How does a binder grip a patch that is both oily and acidic? This site on a YCII-related domain-containing protein from Actinomycetes mixes aromatic rings, prolines and glutamates across helices, loops and strands. Covering the rings can pay, but burying a charge without a partner is costly.

The target: MPEYVFLLLGDEAQDEALSPQEWEEAFAAHGAFSEEVARRGAEITGGQALMPTSTATTVRFEGGEAVGVTDGPFVELKEALGGFYVIRCRDLDQALELARLVPMGSGGVEVRPVMGEDHRG

The starting binder, a nanobody: QVQLQESGGGLVQAGGSLRLSCAASGTGGGPPIMGWYRQAPGKEREFVATISFGGGADYADSVKGRFTISRDNAKNTVYLQMNSLKPEDTAVYYCAVVVYNFGPDPEPSEYWGQGTQVTVSS

Here is the predicted structure of the unmutated complex.
């Protein structure tokens, strides 16, 4: 089955305002999402929740050489990358069905096929 | 591996103050949630306070207004400022961190310090 990356792009200021209990509820919702993925015959093969962009560092390249190191994310966007999943599922239609189930308060889930061998096993 | 190093406990008179510290290592960019729990002799471990990476905090009703939790994200260190201490606050205080992931096993991992004794004499 092919793999898709789900990029979770959300409102970072809203996330940082969450209380510890609200964080626990959000992660429990992600646990429930994981159970639903398995129930639908798909598989989470990877993923991580990320720390805020204030902790990010960017190394920039020109002509194949590292030319600078800056604090912050590569691009400052209205919605920031907060985490990702790698999901093995039937096809893009199933990937989009699963993406609708990701517990997001706002922002969106960018679904992108993983490049390379499709694991035609 | 996640390691937690607690400090700052001791003996203090009622009405006094103490500041507990707990440094976390092995968590990468810092755990999203850090907190303090306590266990008095003959009692179950109880929640004291937690703090998120962004600084949002929750407190047990018994410590609100007297205790303040804070964190230094550059040092991955959580603090508990305990003011107006009472004999009822006597306990072993434990630092805890919760680590979440989105991987195939989404269960959170909890890590605990060894505890530091706080004794409040009347």
């Amino acid at each position: 089955m092919p793999e898709y990356v789900f990029l979770l792009l959300g409102d970072e200021a809203q996330d940082e305002a969450l209380s510890p209990q609200e964080w626990e509820e959000a992660f429990a919702a992600h646990g429930a999402f994981s159970e639903e993925v398995a129930r639908r015959g798909a598989e989470i093969t990877g993923g991580q929740a990320l720390m805020p962009t204030s902790t990010a560092t960017t190394v920039r390249f020109e002509g194949g050489e590292a030319v600078g190191v800056t604090d912050g994310p590569f691009v400052e966007l209205k919605e920031a990358l907060g985490g990702f999943y790698v999901i093995r599922c039937r096809d893009l239609d199933q990937a989009l069905e699963l993406a609708r189930l990701v517990p997001m308060g706002s922002g969106g889930v960018e679904v992108r096929p993983v490049m390379g061998e499709d694991h035609r096993g | 591996q996640v390691q937690l190093q607690e400090s700052g406990g001791g003996l203090v008179q009622a009405g006094g103050s103490l500041r507990l510290s707990c440094a976390a290592s092995g968590t990468g960019g810092g755990p999203p949630i850090m907190g303090w729990y306590r266990q008095a002799p003959g009692k179950e471990r109880e929640f004291v306070a937690t703090i998120s990476f962004g600084g949002g905090a929750d407190y047990a009703d018994s410590v609100k207004g007297r205790f303040t939790i804070s964190r230094d994200n550059a040092k991955n260190t959580v603090y508990l400022q305990m003011n107006s201490l009472k004999p009822e606050d006597t306990a072993v205080y434990y630092c805890a961190v919760v680590v979440y992931n989105f991987g195939p096993d989404p269960e959170p991992s909890e890590y605990w310090g060894q505890g530091t004794q706080v004794t409040v004499s009347s």

Residues are numbered sequentially along each chain, not by an antibody scheme. All structures and binding effects here are computed rather than measured. Each trial alters the baseline, the best design so far.

What happens to binding when we swap proline 32 to arginine, serine 52 to alanine, alanine 57 to threonine and tyrosine 100 to phenylalanine? Predicted binding strengthens, and all four enter the baseline. Tyr100 met only the target's Phe27, whereas Phe100 also reaches its Trp23 and Glu24. Ala52 gives up a hydrogen bond to the backbone of target Leu18 but stays against Pro20. Binder Arg32 and Thr57 make little or no contact. Better nonpolar packing may explain the gain, though no single swap can take credit.

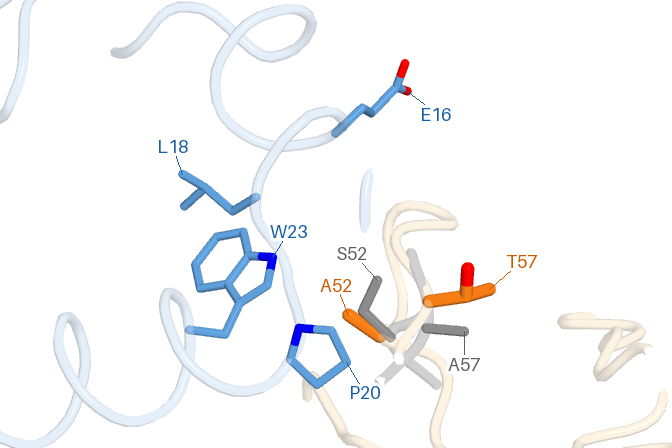
Serine 52 to alanine and alanine 57 to threonine near target Leu18 and Pro20, with old side chains gray, new ones orange and target residues blue. Here and below, any dashes link polar atoms that lie close in one sampled model; a bond that most other predictions lack is treated as absent in the text.

Does swapping aspartate 58 to glutamate improve affinity? No, predicted affinity holds steady, and Asp58 stays. Both acids rest against target Pro20. The longer one adds a hydrogen bond to the backbone of target Gln21, with no evident benefit.

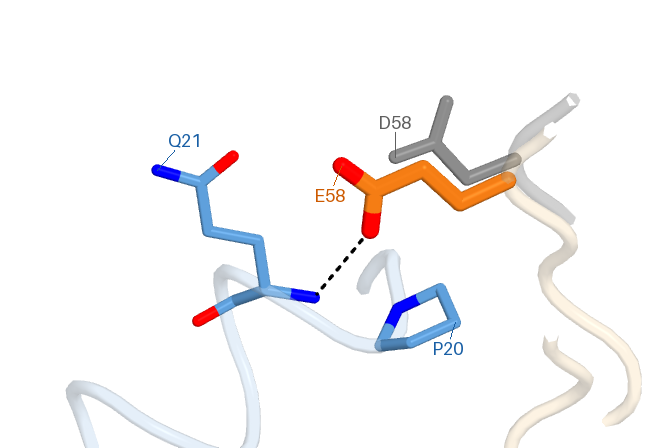
Aspartate 58 to glutamate, beside target Pro20 and Gln21.

Is glycine 56 to tryptophan expected to improve, impair or maintain binding? It likely impairs it. Gly56 grazes the target's Glu16, Leu18 and Pro20, while the variant cannot be placed reliably. Perhaps the ring lacks room, or the loop needs glycine's flexibility.

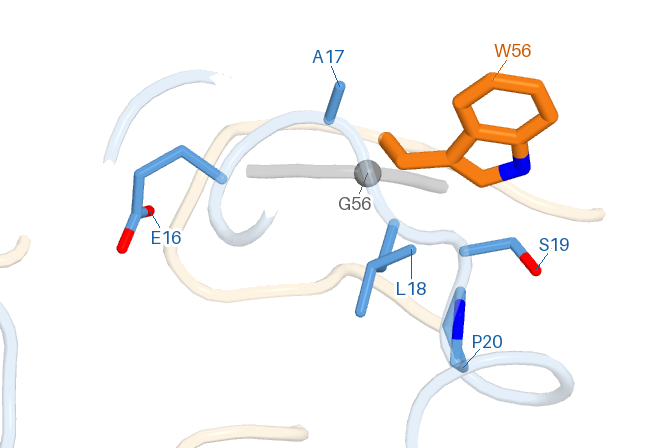
Glycine 56 to tryptophan, near target Glu16, Leu18 and Pro20.

Would the alanine 52 to leucine variant be preferred over the baseline? No, the baseline is predicted to bind far better. Alanine's methyl sits directly against target Pro20, and leucine leaves the model without a dependable binding mode. Since serine also fitted here, size is the probable problem.

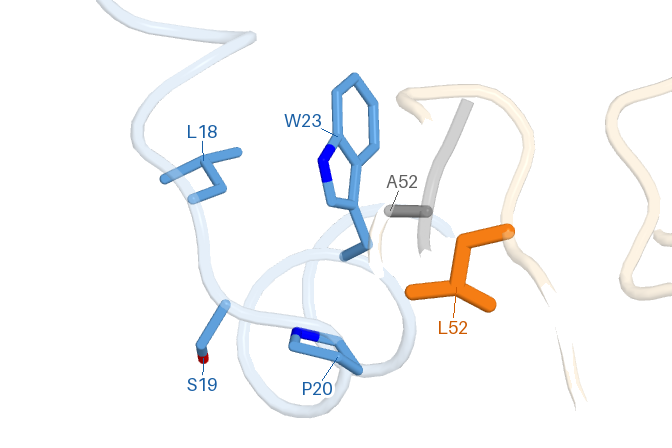
Alanine 52 to leucine, near target Pro20 and Trp23.

Does isoleucine 51 to valine make a stronger binder? No, it is predicted to bind about as well, so Ile51 remains. Either side chain only brushes target Pro20. Elsewhere, binder Phe102 loses contact with target Phe84 at no apparent cost.

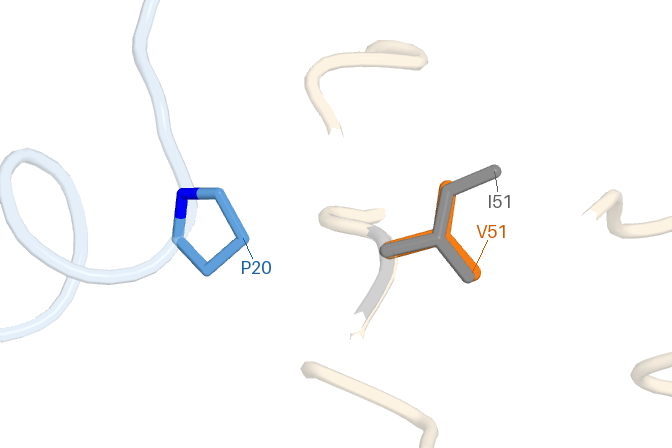
Isoleucine 51 to valine, beside target Pro20.

Is binding preserved, improved or reduced by proline 108 to arginine? It is greatly improved in the prediction, and Arg108 joins the baseline. Proline had no lasting contact, but arginine lies along the target's Phe27 and Glu24 and forms a salt bridge with the latter. Its long, positively tipped chain suits a ring beside an acid. Binder Arg32 also engages target Glu16 and Trp23, and binder Pro106 meets Phe27, apparently outweighing some packing lost elsewhere.

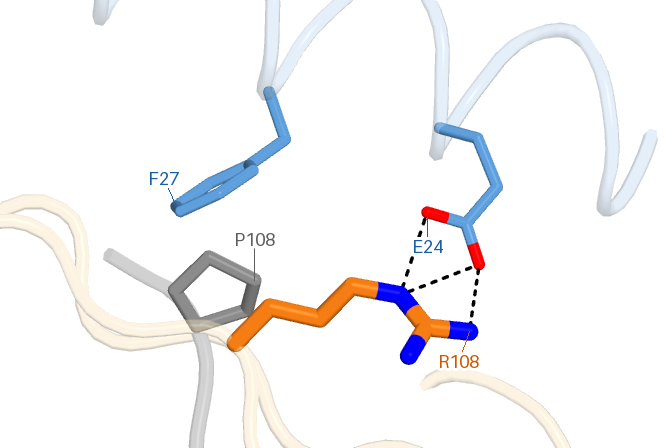
Proline 108 to arginine, beside target Glu24 and Phe27.

What does arginine 32 to serine do to binding? Computed binding weakens. Arg32 forms a salt bridge with target Glu16 and leans on its Trp23 and Met51, and short, neutral serine keeps none of this. Binder Arg108 also loses its packing against target Glu24. Arg32 now appears to earn its place.

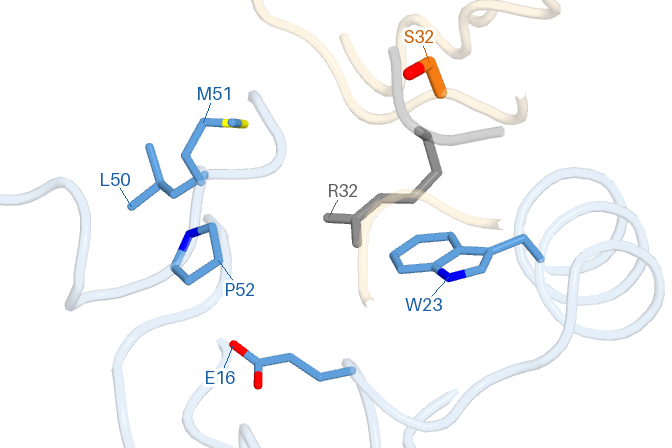
Arginine 32 to serine, near target Glu16, Trp23 and Met51.

Does affinity improve with arginine 32 to histidine, isoleucine 51 to lysine, valine 98 to glycine and proline 104 to tryptophan? No, predicted affinity drops sharply. His32 keeps target Trp23 but loses the bridge to Glu16. Trp104 trades target Ile44 for Thr45, Gly98 loses a faint touch on target Glu24, and Lys51 remains marginal. The missing salt bridge is one suspect, though the lysine and glycine could also unsettle the nanobody's fold.

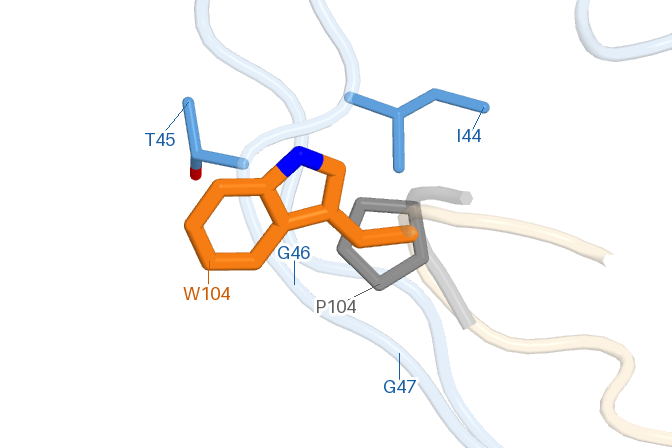
Proline 104 to tryptophan, near target Ile44, Thr45 and Gly46.

Should we expect glycine 29 to asparagine to improve, impair or maintain binding? The model expects an improvement, and Asn29 is carried forward. Glycine only skims target Met51, whereas asparagine settles against it. Even a polar side chain offers surface for packing, which probably accounts for the gain.

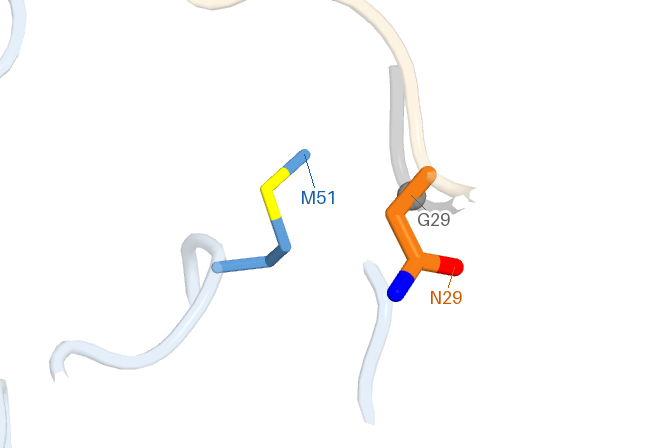
Glycine 29 to asparagine, beside target Met51.

Would glycine 103 to arginine beat the baseline? No, the baseline binds better in the model. Gly103 lightly touches the target's Gly47 and Gln48. Arginine spreads over both, plus Ala49 and Tyr85, and hydrogen bonds to the target's His30, Tyr85 and Gln48 backbone, while binder Pro104 loses target Ile44. These richer contacts do not explain the decline; loop strain or the cost of stripping water from a charge might.

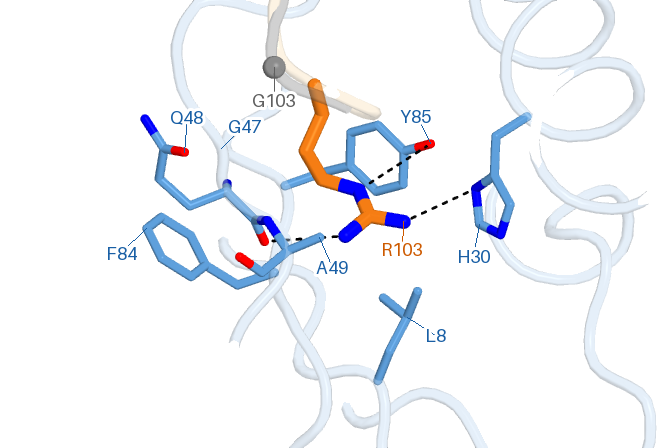
Glycine 103 to arginine, among target His30, Gln48 and Tyr85.

Is the binder stronger with arginine 32 to asparagine, asparagine 101 to aspartate, proline 106 to leucine and arginine 108 to lysine? No, it is predicted to be far weaker. Lys108 preserves the salt bridge to target Glu24, Asp101 hydrogen bonds to target Gln48, and Leu106 adds contact with target His30. Asn32, however, lets go of the target's Glu16 and Trp23. That echoes the serine swap, but the blame cannot be apportioned.

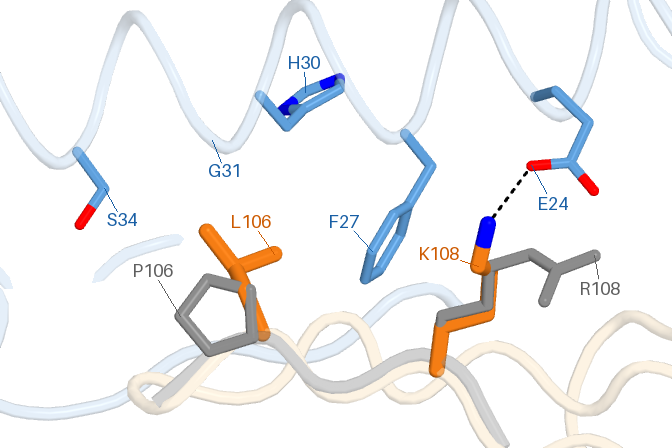
Proline 106 to leucine and arginine 108 to lysine, near target Glu24, Phe27 and His30.

Is binding preserved, improved or reduced after isoleucine 33 to leucine, glycine 54 to arginine, glycine 55 to proline and phenylalanine 100 to histidine? Modelled binding is greatly reduced. Leu33 adds contact with target Trp23, and Arg54 gains a salt bridge to target Glu16. His100 hydrogen bonds to target Glu24 but leaves Trp23, and Pro55 makes no stable contact. A more polar ring at 100, or the loss of two flexible glycines, may outweigh the new bonds.

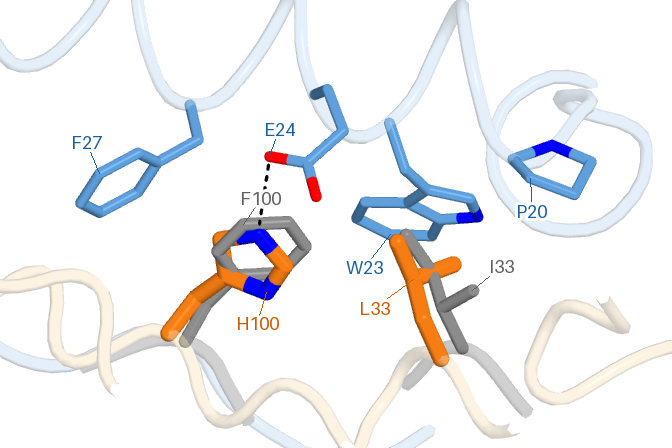
Phenylalanine 100 to histidine and isoleucine 33 to leucine, near target Trp23, Glu24 and Phe27.

Is valine 98 to isoleucine predicted to improve, impair or maintain binding? It likely maintains it, and Val98 stays. Both residues merely graze target Glu24, so the extra carbon finds nothing new to hold.

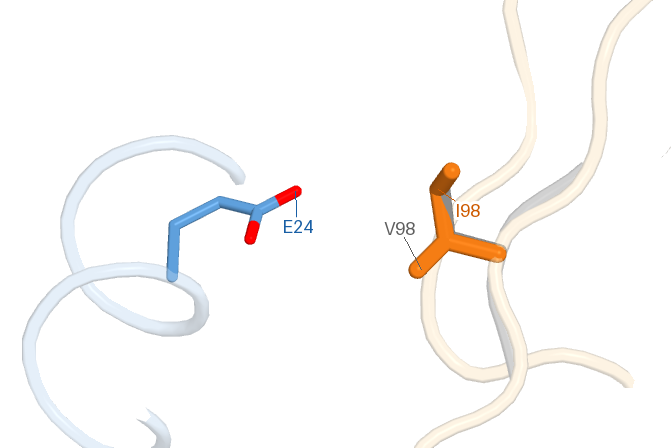
Valine 98 to isoleucine, beside target Glu24.

What consequence does proline 106 to tyrosine have? Predicted binding becomes much weaker. Tyrosine retains proline's contact with target Phe27 and adds the nearby Gly31, so the contacts offer no explanation. Proline's rigid ring may hold the binder's CDR3 loop in a useful shape.

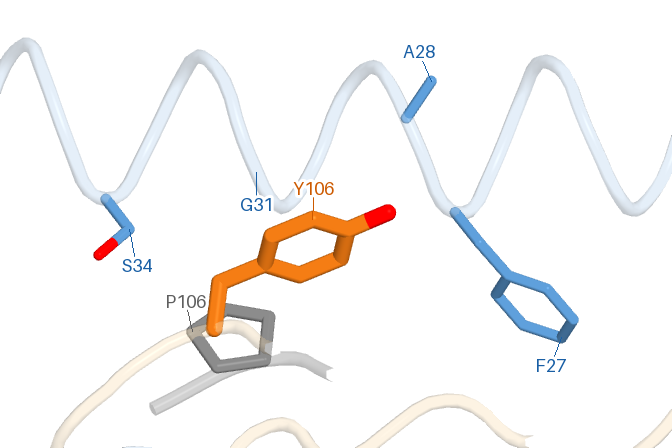
Proline 106 to tyrosine, near target Phe27 and Gly31.

Does glutamate 107 to serine raise affinity? No, computed affinity is steady, and the baseline keeps Glu107. Each side chain scarcely reaches target Phe27, suggesting that this charge matters little.

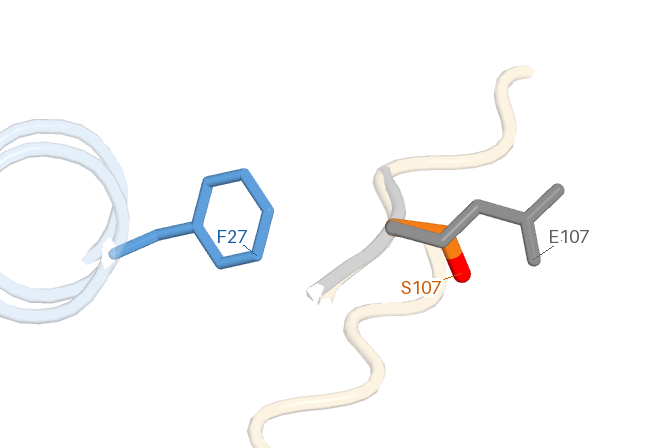
Glutamate 107 to serine, beside target Phe27.

Will arginine 32 to glutamate, threonine 50 to tyrosine, aspartate 58 to glutamate and phenylalanine 102 to lysine improve, impair or maintain binding? They are predicted to impair it severely, and no trustworthy complex emerges. Glu58 was harmless alone, so suspicion falls on the others. Glu32 could repel target Glu16, and Tyr50 could crowd target Pro20. Lys102 puts a charge where phenylalanine nestled among the target's Trp23, Phe27, His30 and Ala49.

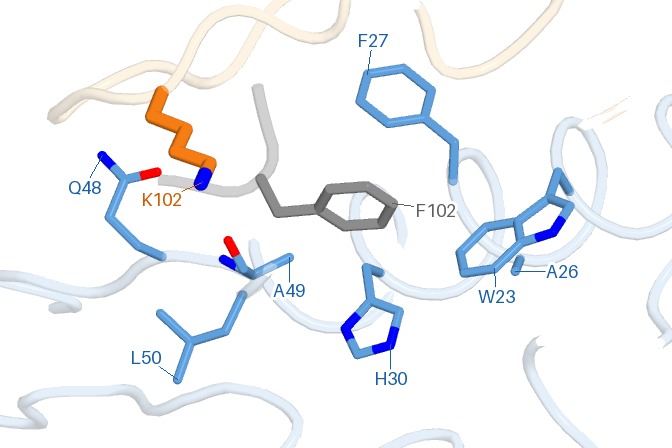
Phenylalanine 102 to lysine, laid onto the baseline's pose among target Trp23, Phe27, His30 and Ala49.

Is the proline 104 to glutamate variant a stronger binder? No, it is expected to bind about as well, so Pro104 stays. Glutamate keeps the contacts with the target's Ile44 and Gly46 and adds Thr45. This spot may be exposed enough to leave the charge in water.

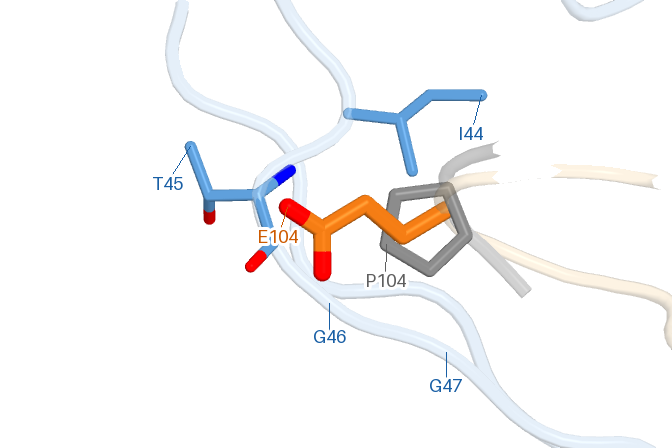
Proline 104 to glutamate, along target Ile44, Thr45 and Gly46.

The best design carries Asn29, Arg32, Ala52, Thr57, Phe100 and Arg108, and is predicted to bind far better than the starting nanobody.

Its sequence: QVQLQESGGGLVQAGGSLRLSCAASGTGNGPRIMGWYRQAPGKEREFVATIAFGGGTDYADSVKGRFTISRDNAKNTVYLQMNSLKPEDTAVYYCAVVVFNFGPDPERSEYWGQGTQVTVSS

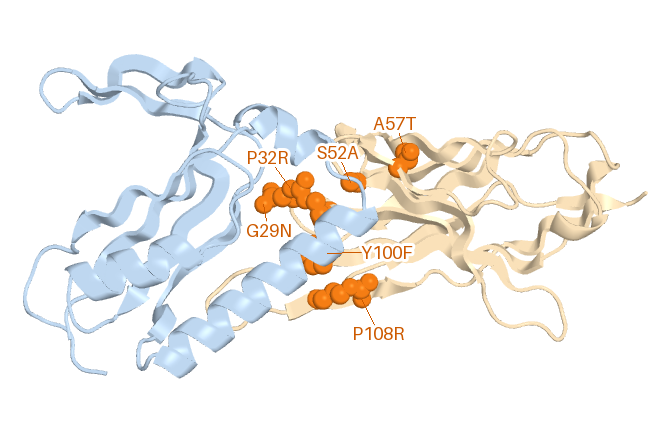
The final complex, with the target pale blue, the binder pale orange and side chains that differ from the start as orange spheres.

For this target, the predictions favor an aromatic center flanked by positive charges. The binder's Phe100 and Phe102 cover the target's Trp23 and Phe27, while binder Arg32 and Arg108 pair with target Glu16 and Glu24, respectively. Binder Ile33, Thr50, Asp58 and a small residue at 52 surround target Pro20, and binder Asn29 and Phe53 rest against target Met51.

The predictions also favor keeping the binder's Gly56, Gly103 and Pro106. They argue against adding bulk near target Pro20, giving up the salt bridge to its Glu16, or choosing a larger side chain simply because it touches more of the target.